The starting design is a 65-residue minibinder that lays its first and third helices against a largely helical surface of a post-transcriptional regulator from Carnobacteriaceae. All structures and outcomes described here are computed predictions, not measurements, and real binding may differ.

The target sequence, possibly one domain of the protein, is: MANDSTPLFEKLEPWLNLKIQEFHTLGYQQITKEDLWHYLIYFSWKKAIPKHYYQQIRQVMTLTPNDYLDFASVEALISPASSLDDMDLKSLF

The starting binder sequence is: QDEDEAEEEREFLAKAMKLLKAKESGDPDEFRRLLRKFRDSADRFSDSIQKLVYLLLDAVESDAQ

Computed backbone of the complex, before any changes:
Amino acid sequence: MANDSTPLFEKLEPWLNLKIQEFHTLGYQQITKEDLWHYLIYFSWKKAIPKHYYQQIRQVMTLTPNDYLDFASVEALISPASSLDDMDLKSLF
Amino acid sequence: QDEDEAEEEREFLAKAMKLLKAKESGDPDEFRRLLRKFRDSADRFSDSIQKLVYLLLDAVESDAQ
Repeated sequence: MANDSTPLFEKLEPWLNLKIQEFHTLGYQQITKEDLWHYLIYFSWKKAIPKHYYQQIRQVMTLTPNDYLDFASVEALISPASSLDDMDLKSLF
Repeated sequence: QDEDEAEEEREFLAKAMKLLKAKESGDPDEFRRLLRKFRDSADRFSDSIQKLVYLLLDAVESDAQ
């Protein structure tokens, strides 16, 4: 999945760089560029990636911290199986 | 100065969104007018924003309708 998206990541990286500076200025310094990329690929573009580069740019430019944080908080609640499947962390019980 | 950089970013974003909306609406005269203005203003932005200006121009001009 991520490897198939690497050329797209590189194409959008300058826009992600701008957006992450905006997030950090607003106080969200723990959010990384890779976090935003994960949000785009696995949530915003889950069903379809916009066909045209300018459409992809627009979606990056409109992304807000609330959009990301809502996704991150729901993902943590909905995917405890992924956390449980990460046996090295908690299976040491 | 951090406020000036944030204002420059907001100005860039506002102009870029107008250009993108005009491209999507299919109003070719408005798109060409905004494109010319955006291109003419590119040198006024900082180096980091200028990179984004030229990427955006390439994205909207290389797209076939």

Along binder helix 1, Glu9 and Phe12 meet target Leu18, while Leu13, Ala16 and Met17 gather around target Met61. Binder Leu20, Lys23 and Glu24 lie against target Tyr54. From helix 3, Leu52, Leu55 and Leu56 cover target Trp15, and Ala59 touches target Tyr53 and Tyr54. Each trial mutates the best binder so far, called the parent, and is judged against it.

The first trial, p.Ala16Arg, is predicted to impair binding severely. Alanine sits against target Met61, whereas the variant cannot be placed reliably on the target. A long, charged side chain probably finds no room at this spot on helix 1.

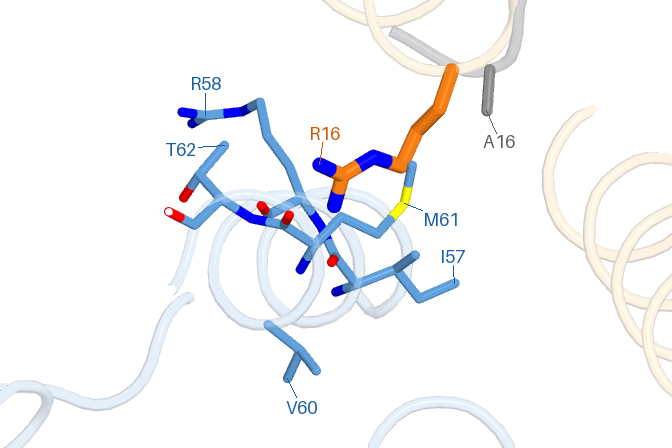
Binder p.Ala16Arg overlaid on the parent's pose near target Ile57, Arg58, Met61 and Thr62, with the old side chain gray, the new one orange and target residues blue. Here and below, any dashes link polar atoms that lie close in one sampled model; the text counts only contacts that most of the models share.

With p.Leu52Met in helix 3, predicted affinity decreases. Leucine nestles among target Pro14, Trp15 and Leu18, and the variant's position is uncertain. Because methionine is also hydrophobic, the branched shape of leucine may matter.

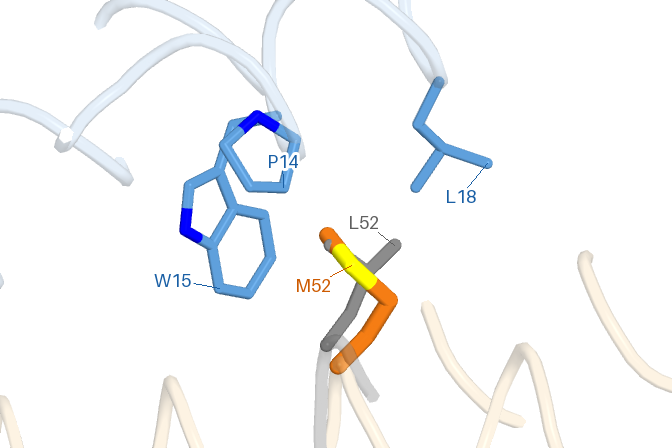
Binder p.Leu52Met beside target Pro14, Trp15 and Leu18.

At the same position, p.Leu52Thr is inferior by the score. Again no dependable arrangement emerges. Threonine is branched but shorter and more polar, and presumably covers this nonpolar patch less well.

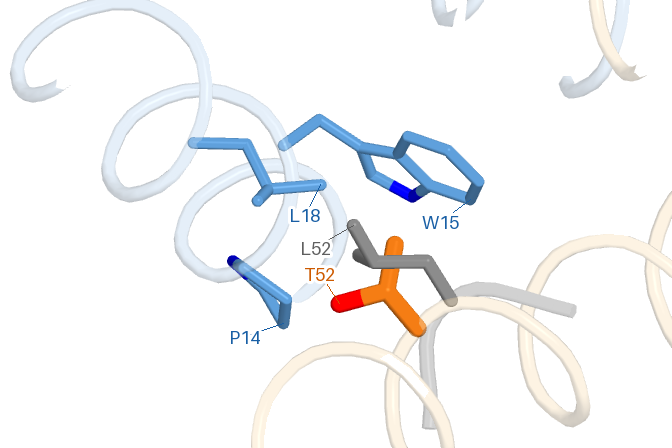
Binder p.Leu52Thr beside target Pro14, Trp15 and Leu18.

The helix 1 mutation p.Glu24Gln is predicted to be very harmful. The parent's glutamate touches target Tyr54 and forms a salt bridge with target Arg58, while the variant has no clear placement. Glutamine keeps the size but removes the charge, suggesting that this parent relies on the bridge.

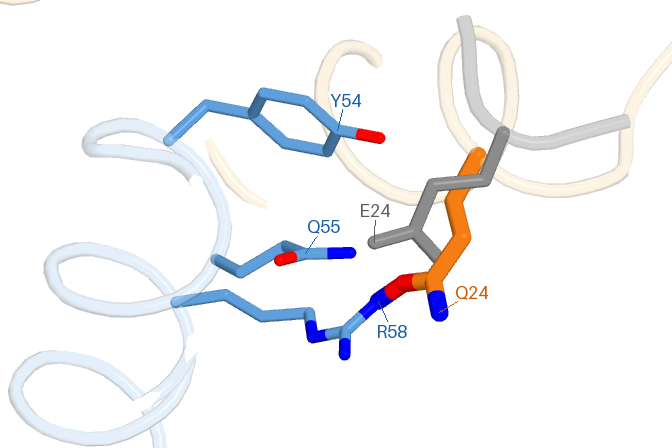
Binder p.Glu24Gln with target Tyr54, Gln55 and Arg58.

After p.Leu55Gly, computed binding goes down. Leucine rests on target Pro14 and Trp15, and without it the modelled complex is unreliable. Glycine removes that hydrophobic surface and may also loosen helix 3.

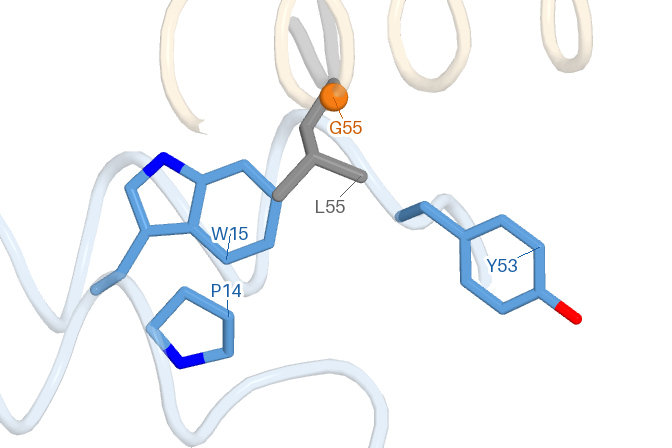
Binder p.Leu55Gly near target Pro14, Trp15 and Tyr53.

In the loop after helix 3, p.Asp63His is far inferior by the score. Aspartate hydrogen-bonds to target His52 and also touches target Tyr54. A bulkier, mostly neutral ring may suit this site poorly, though the variant's placement is too uncertain to tell. The starting design remains the parent.

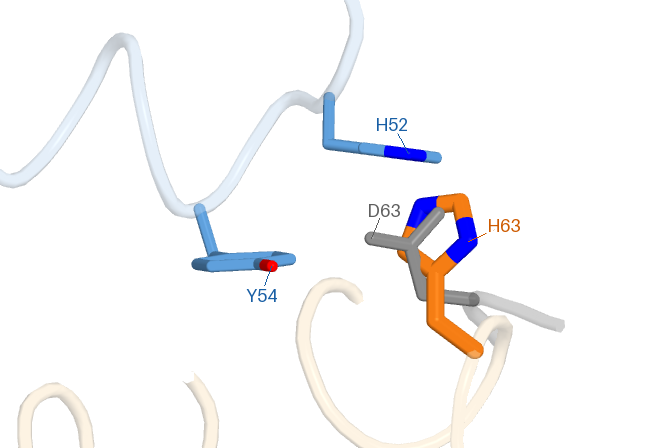
Binder p.Asp63His overlaid on the parent's pose beside target His52 and Tyr54.

With p.Lys21Asn in helix 1, predicted affinity increases greatly, and the variant becomes the parent. Lysine has no consistent target partner, whereas asparagine hydrogen-bonds to target Arg58. The neighbours also adjust: binder Leu20 reaches target Ile57, and binder Glu24 trades its salt bridge for hydrogen bonds to target Tyr54 and Gln55. Binder Ala16 and Leu56 ease away from target Met61 and Ile57, respectively. The gain plausibly comes from replacing a positive charge near the arginine with a hydrogen-bond acceptor, although the wider rearrangement may contribute.

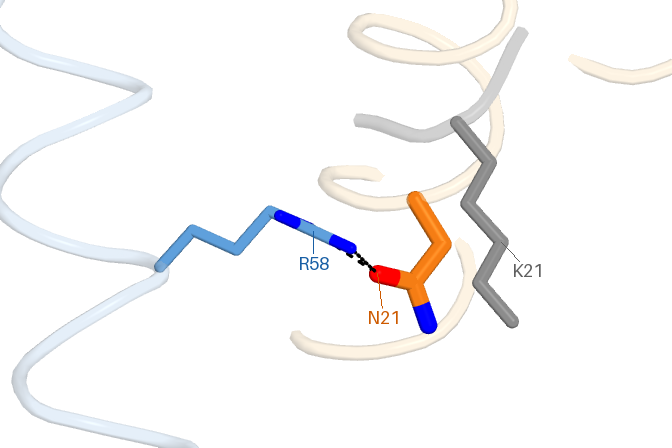
Binder p.Lys21Asn with target Arg58.

Further along helix 1, p.Lys23Leu is predicted to impair binding. Both side chains lie against target Tyr54, so the contacts do not explain the difference. A flexible chain with a charged tip may suit the aromatic ring better.

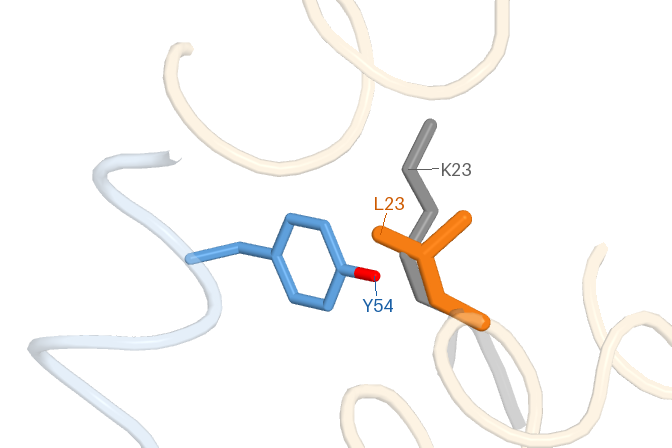
Binder p.Lys23Leu next to target Tyr54.

The mutation p.Asp63Glu leaves predicted affinity about the same and is not kept. In this parent, aspartate touches target His52 and Tyr54 without a steady hydrogen bond. Glutamate forms one to the histidine but leaves the tyrosine, changes that may offset each other.

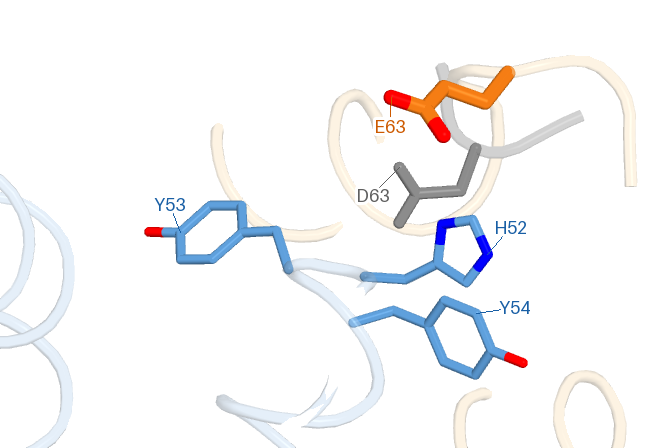
Binder p.Asp63Glu near target His52, Tyr53 and Tyr54.

When p.Leu13Arg is introduced into helix 1, computed binding goes up, and the mutation is carried forward. The parent's leucine contacts target Leu18 and Met61. Arginine preserves these contacts and adds a salt bridge to target Glu22. Its hydrocarbon stem apparently stands in for leucine while its charged end reaches an acid bordering the hydrophobic patch.

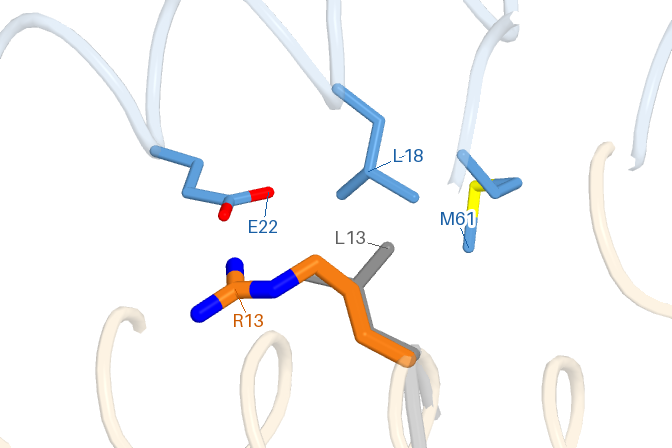
Binder p.Leu13Arg among target Leu18, Glu22 and Met61.

Tried on this parent, p.Glu24Gln is predicted to be harmless, but brings no gain and is not retained. Glutamine stays against target Arg58 while losing glutamate's contact and hydrogen bond with target Tyr54. The contrast with the earlier trial suggests that the charge matters less once the salt bridge is gone and binder Asn21 engages the arginine.

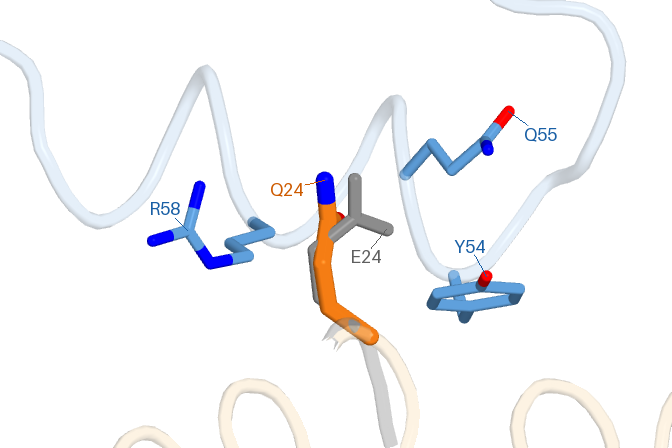
Binder p.Glu24Gln alongside target Tyr54, Gln55 and Arg58.

At the start of helix 1, p.Glu3Pro is predicted to improve binding, giving a new parent. Neither residue contacts the target consistently, but binder Gln1 now touches and hydrogen-bonds to target Gln21. Proline restricts the backbone and is often tolerated in a helix's first turn, so it may act indirectly by positioning the amino terminus.

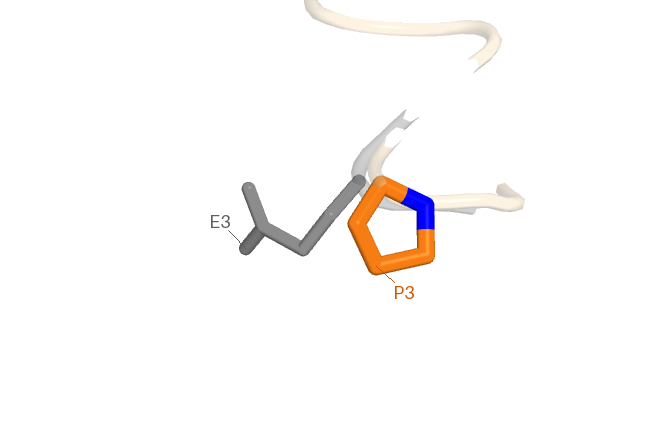
Binder p.Glu3Pro, with no target residue close enough to be drawn.

The terminal mutation p.Gln1His is inferior by the score. Glutamine's hydrogen bond to target Gln21 disappears, and histidine finds no lasting partner. Its ring probably cannot reproduce the geometry of the flexible amide side chain.

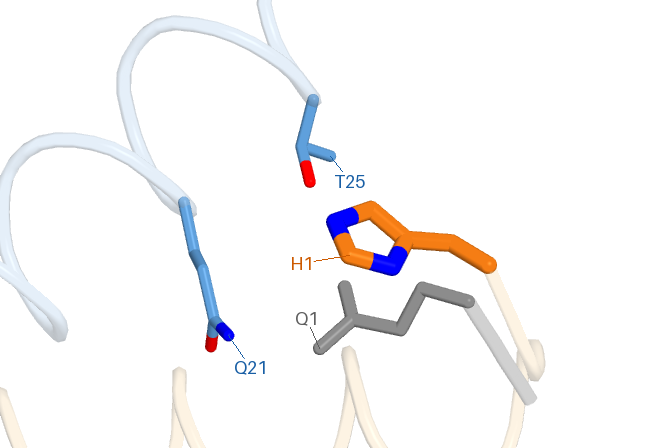
Binder p.Gln1His with target Gln21 and Thr25.

A repeat of p.Asp63Glu on the current parent leaves computed binding essentially unchanged. This time glutamate keeps aspartate's contacts with target His52 and Tyr54 and adds a hydrogen bond to the histidine. An extra bond thus need not bring a predicted gain, and aspartate stays.

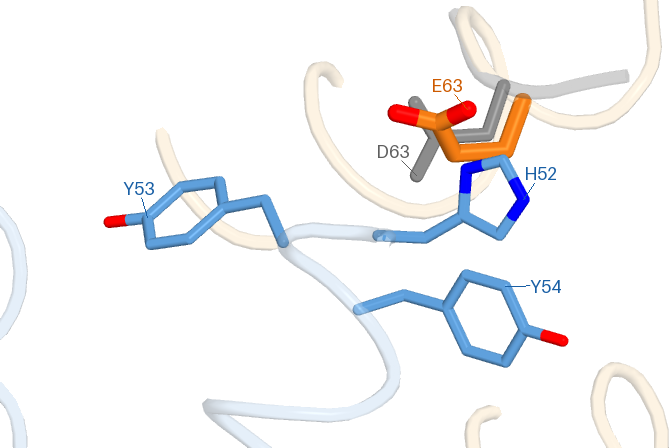
Binder p.Asp63Glu beside target His52, Tyr53 and Tyr54.

With p.Glu9Tyr in helix 1, predicted affinity decreases. Tyrosine keeps glutamate's contact with target Leu18 and hydrogen-bonds to target Gln21. Elsewhere, binder Ala16 regains target Met61, and binder Glu24 bonds to target Gln55. However, binder Gln1 loses target Gln21, and binder Arg13 loses target Leu18. The large ring seems to displace interactions worth more than those it brings.

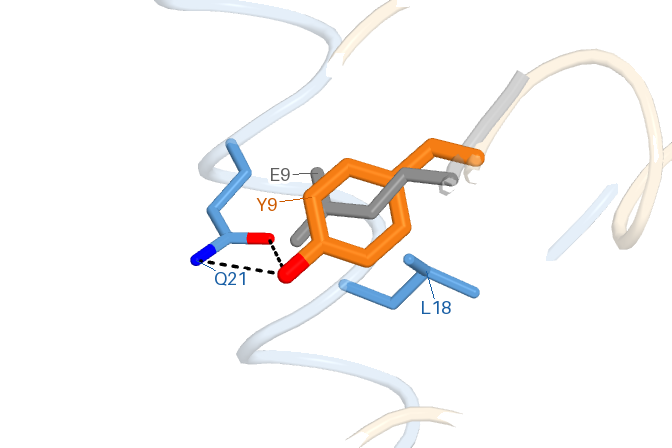
Binder p.Glu9Tyr near target Leu18 and Gln21.

The mutation p.Ala16Ser is predicted to be harmless, though without benefit, and the parent stands. Alanine and serine alike only graze target Met61. Together with the arginine trial on the starting design, this suggests that small size matters more here than strict hydrophobicity.

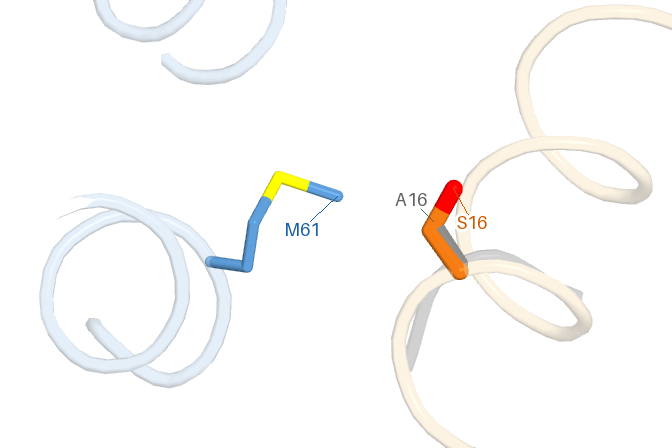
Binder p.Ala16Ser next to target Met61.

After p.Lys23Gly, computed binding goes down sharply. Lysine lies against target Tyr54, which glycine scarcely reaches. Binder Leu20, Glu24 and Leu55 also lose contact with target Ile57, Tyr54 and Trp15, respectively. Binder Leu56 gains target Ile57, and binder Asp63 hydrogen-bonds to the backbone of target Tyr53, but these do not compensate. Glycine likely both uncovers the tyrosine and weakens helix 1.

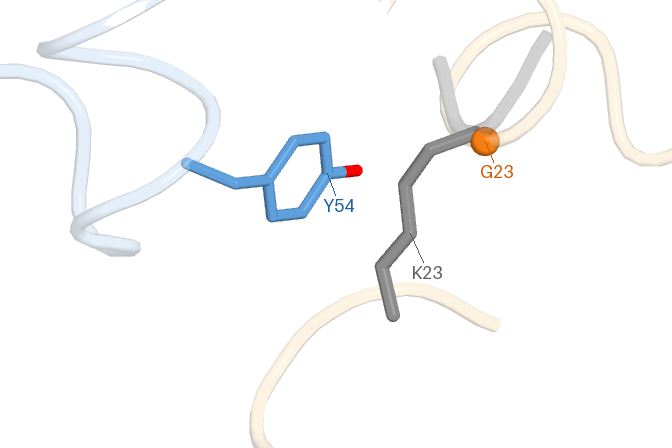
Binder p.Lys23Gly beside target Tyr54.

At the amino terminus, p.Gln1Asn is predicted to be harmful. Asparagine loses the hydrogen bond to target Gln21 and makes no other steady contact. It carries the same amide as glutamine on a chain one carbon shorter, so reach appears to matter.

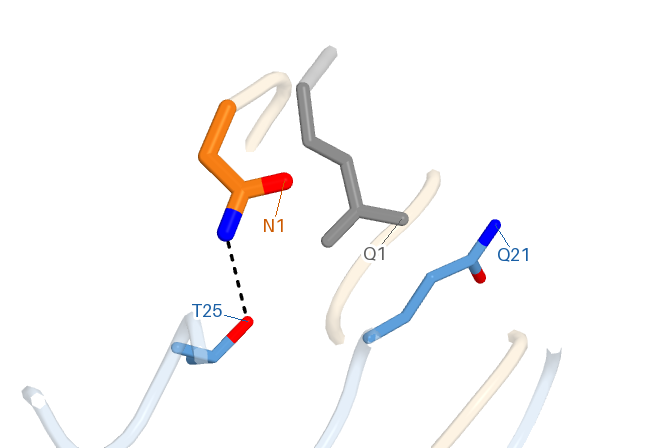
Binder p.Gln1Asn with target Gln21 and Thr25.

The best design overall combines p.Glu3Pro, p.Leu13Arg and p.Lys21Asn. It is far superior to the starting design by the score, and its interface is predicted with confidence.

Its sequence is: QDPDEAEEEREFRAKAMKLLNAKESGDPDEFRRLLRKFRDSADRFSDSIQKLVYLLLDAVESDAQ

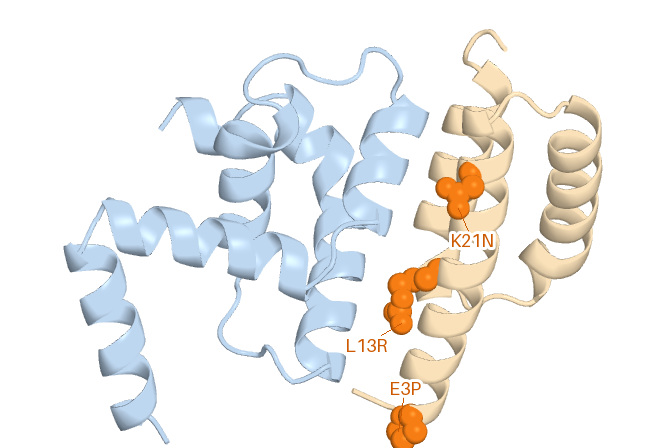
The whole final complex, with the target pale blue, the binder pale orange and the side chains that differ from the start (Pro3, Arg13 and Asn21) as orange spheres.

The predictions favor a binder with a closely fitted hydrophobic centre. Binder Phe12, Leu52, Leu55 and Leu56 cover the target patch around Trp15, binder Met17 meets target Met61, and binder Leu20 and Ala59 flank target Tyr54. Of these, only positions 52 and 55 are tested, and leucine is preferred to the alternatives tried. Around this centre, the predictions favor matched polar side chains: binder Asn21 for target Arg58, binder Arg13 for target Glu22, and binder Gln1, apparently helped by Pro3, for target Gln21. They also favor lysine at binder position 23 against target Tyr54, a small residue at 16 and either acid at 63.

The changes to avoid, as modelled, are glycine at helical contact positions, arginine at binder position 16, leucine at 23, histidine at 63, and substitutions at 1 or 9 that break the terminal glutamine's hydrogen bond. Removing the charge at binder position 24 is disfavored while it forms the salt bridge to target Arg58, but appears tolerable once that arginine has another polar partner.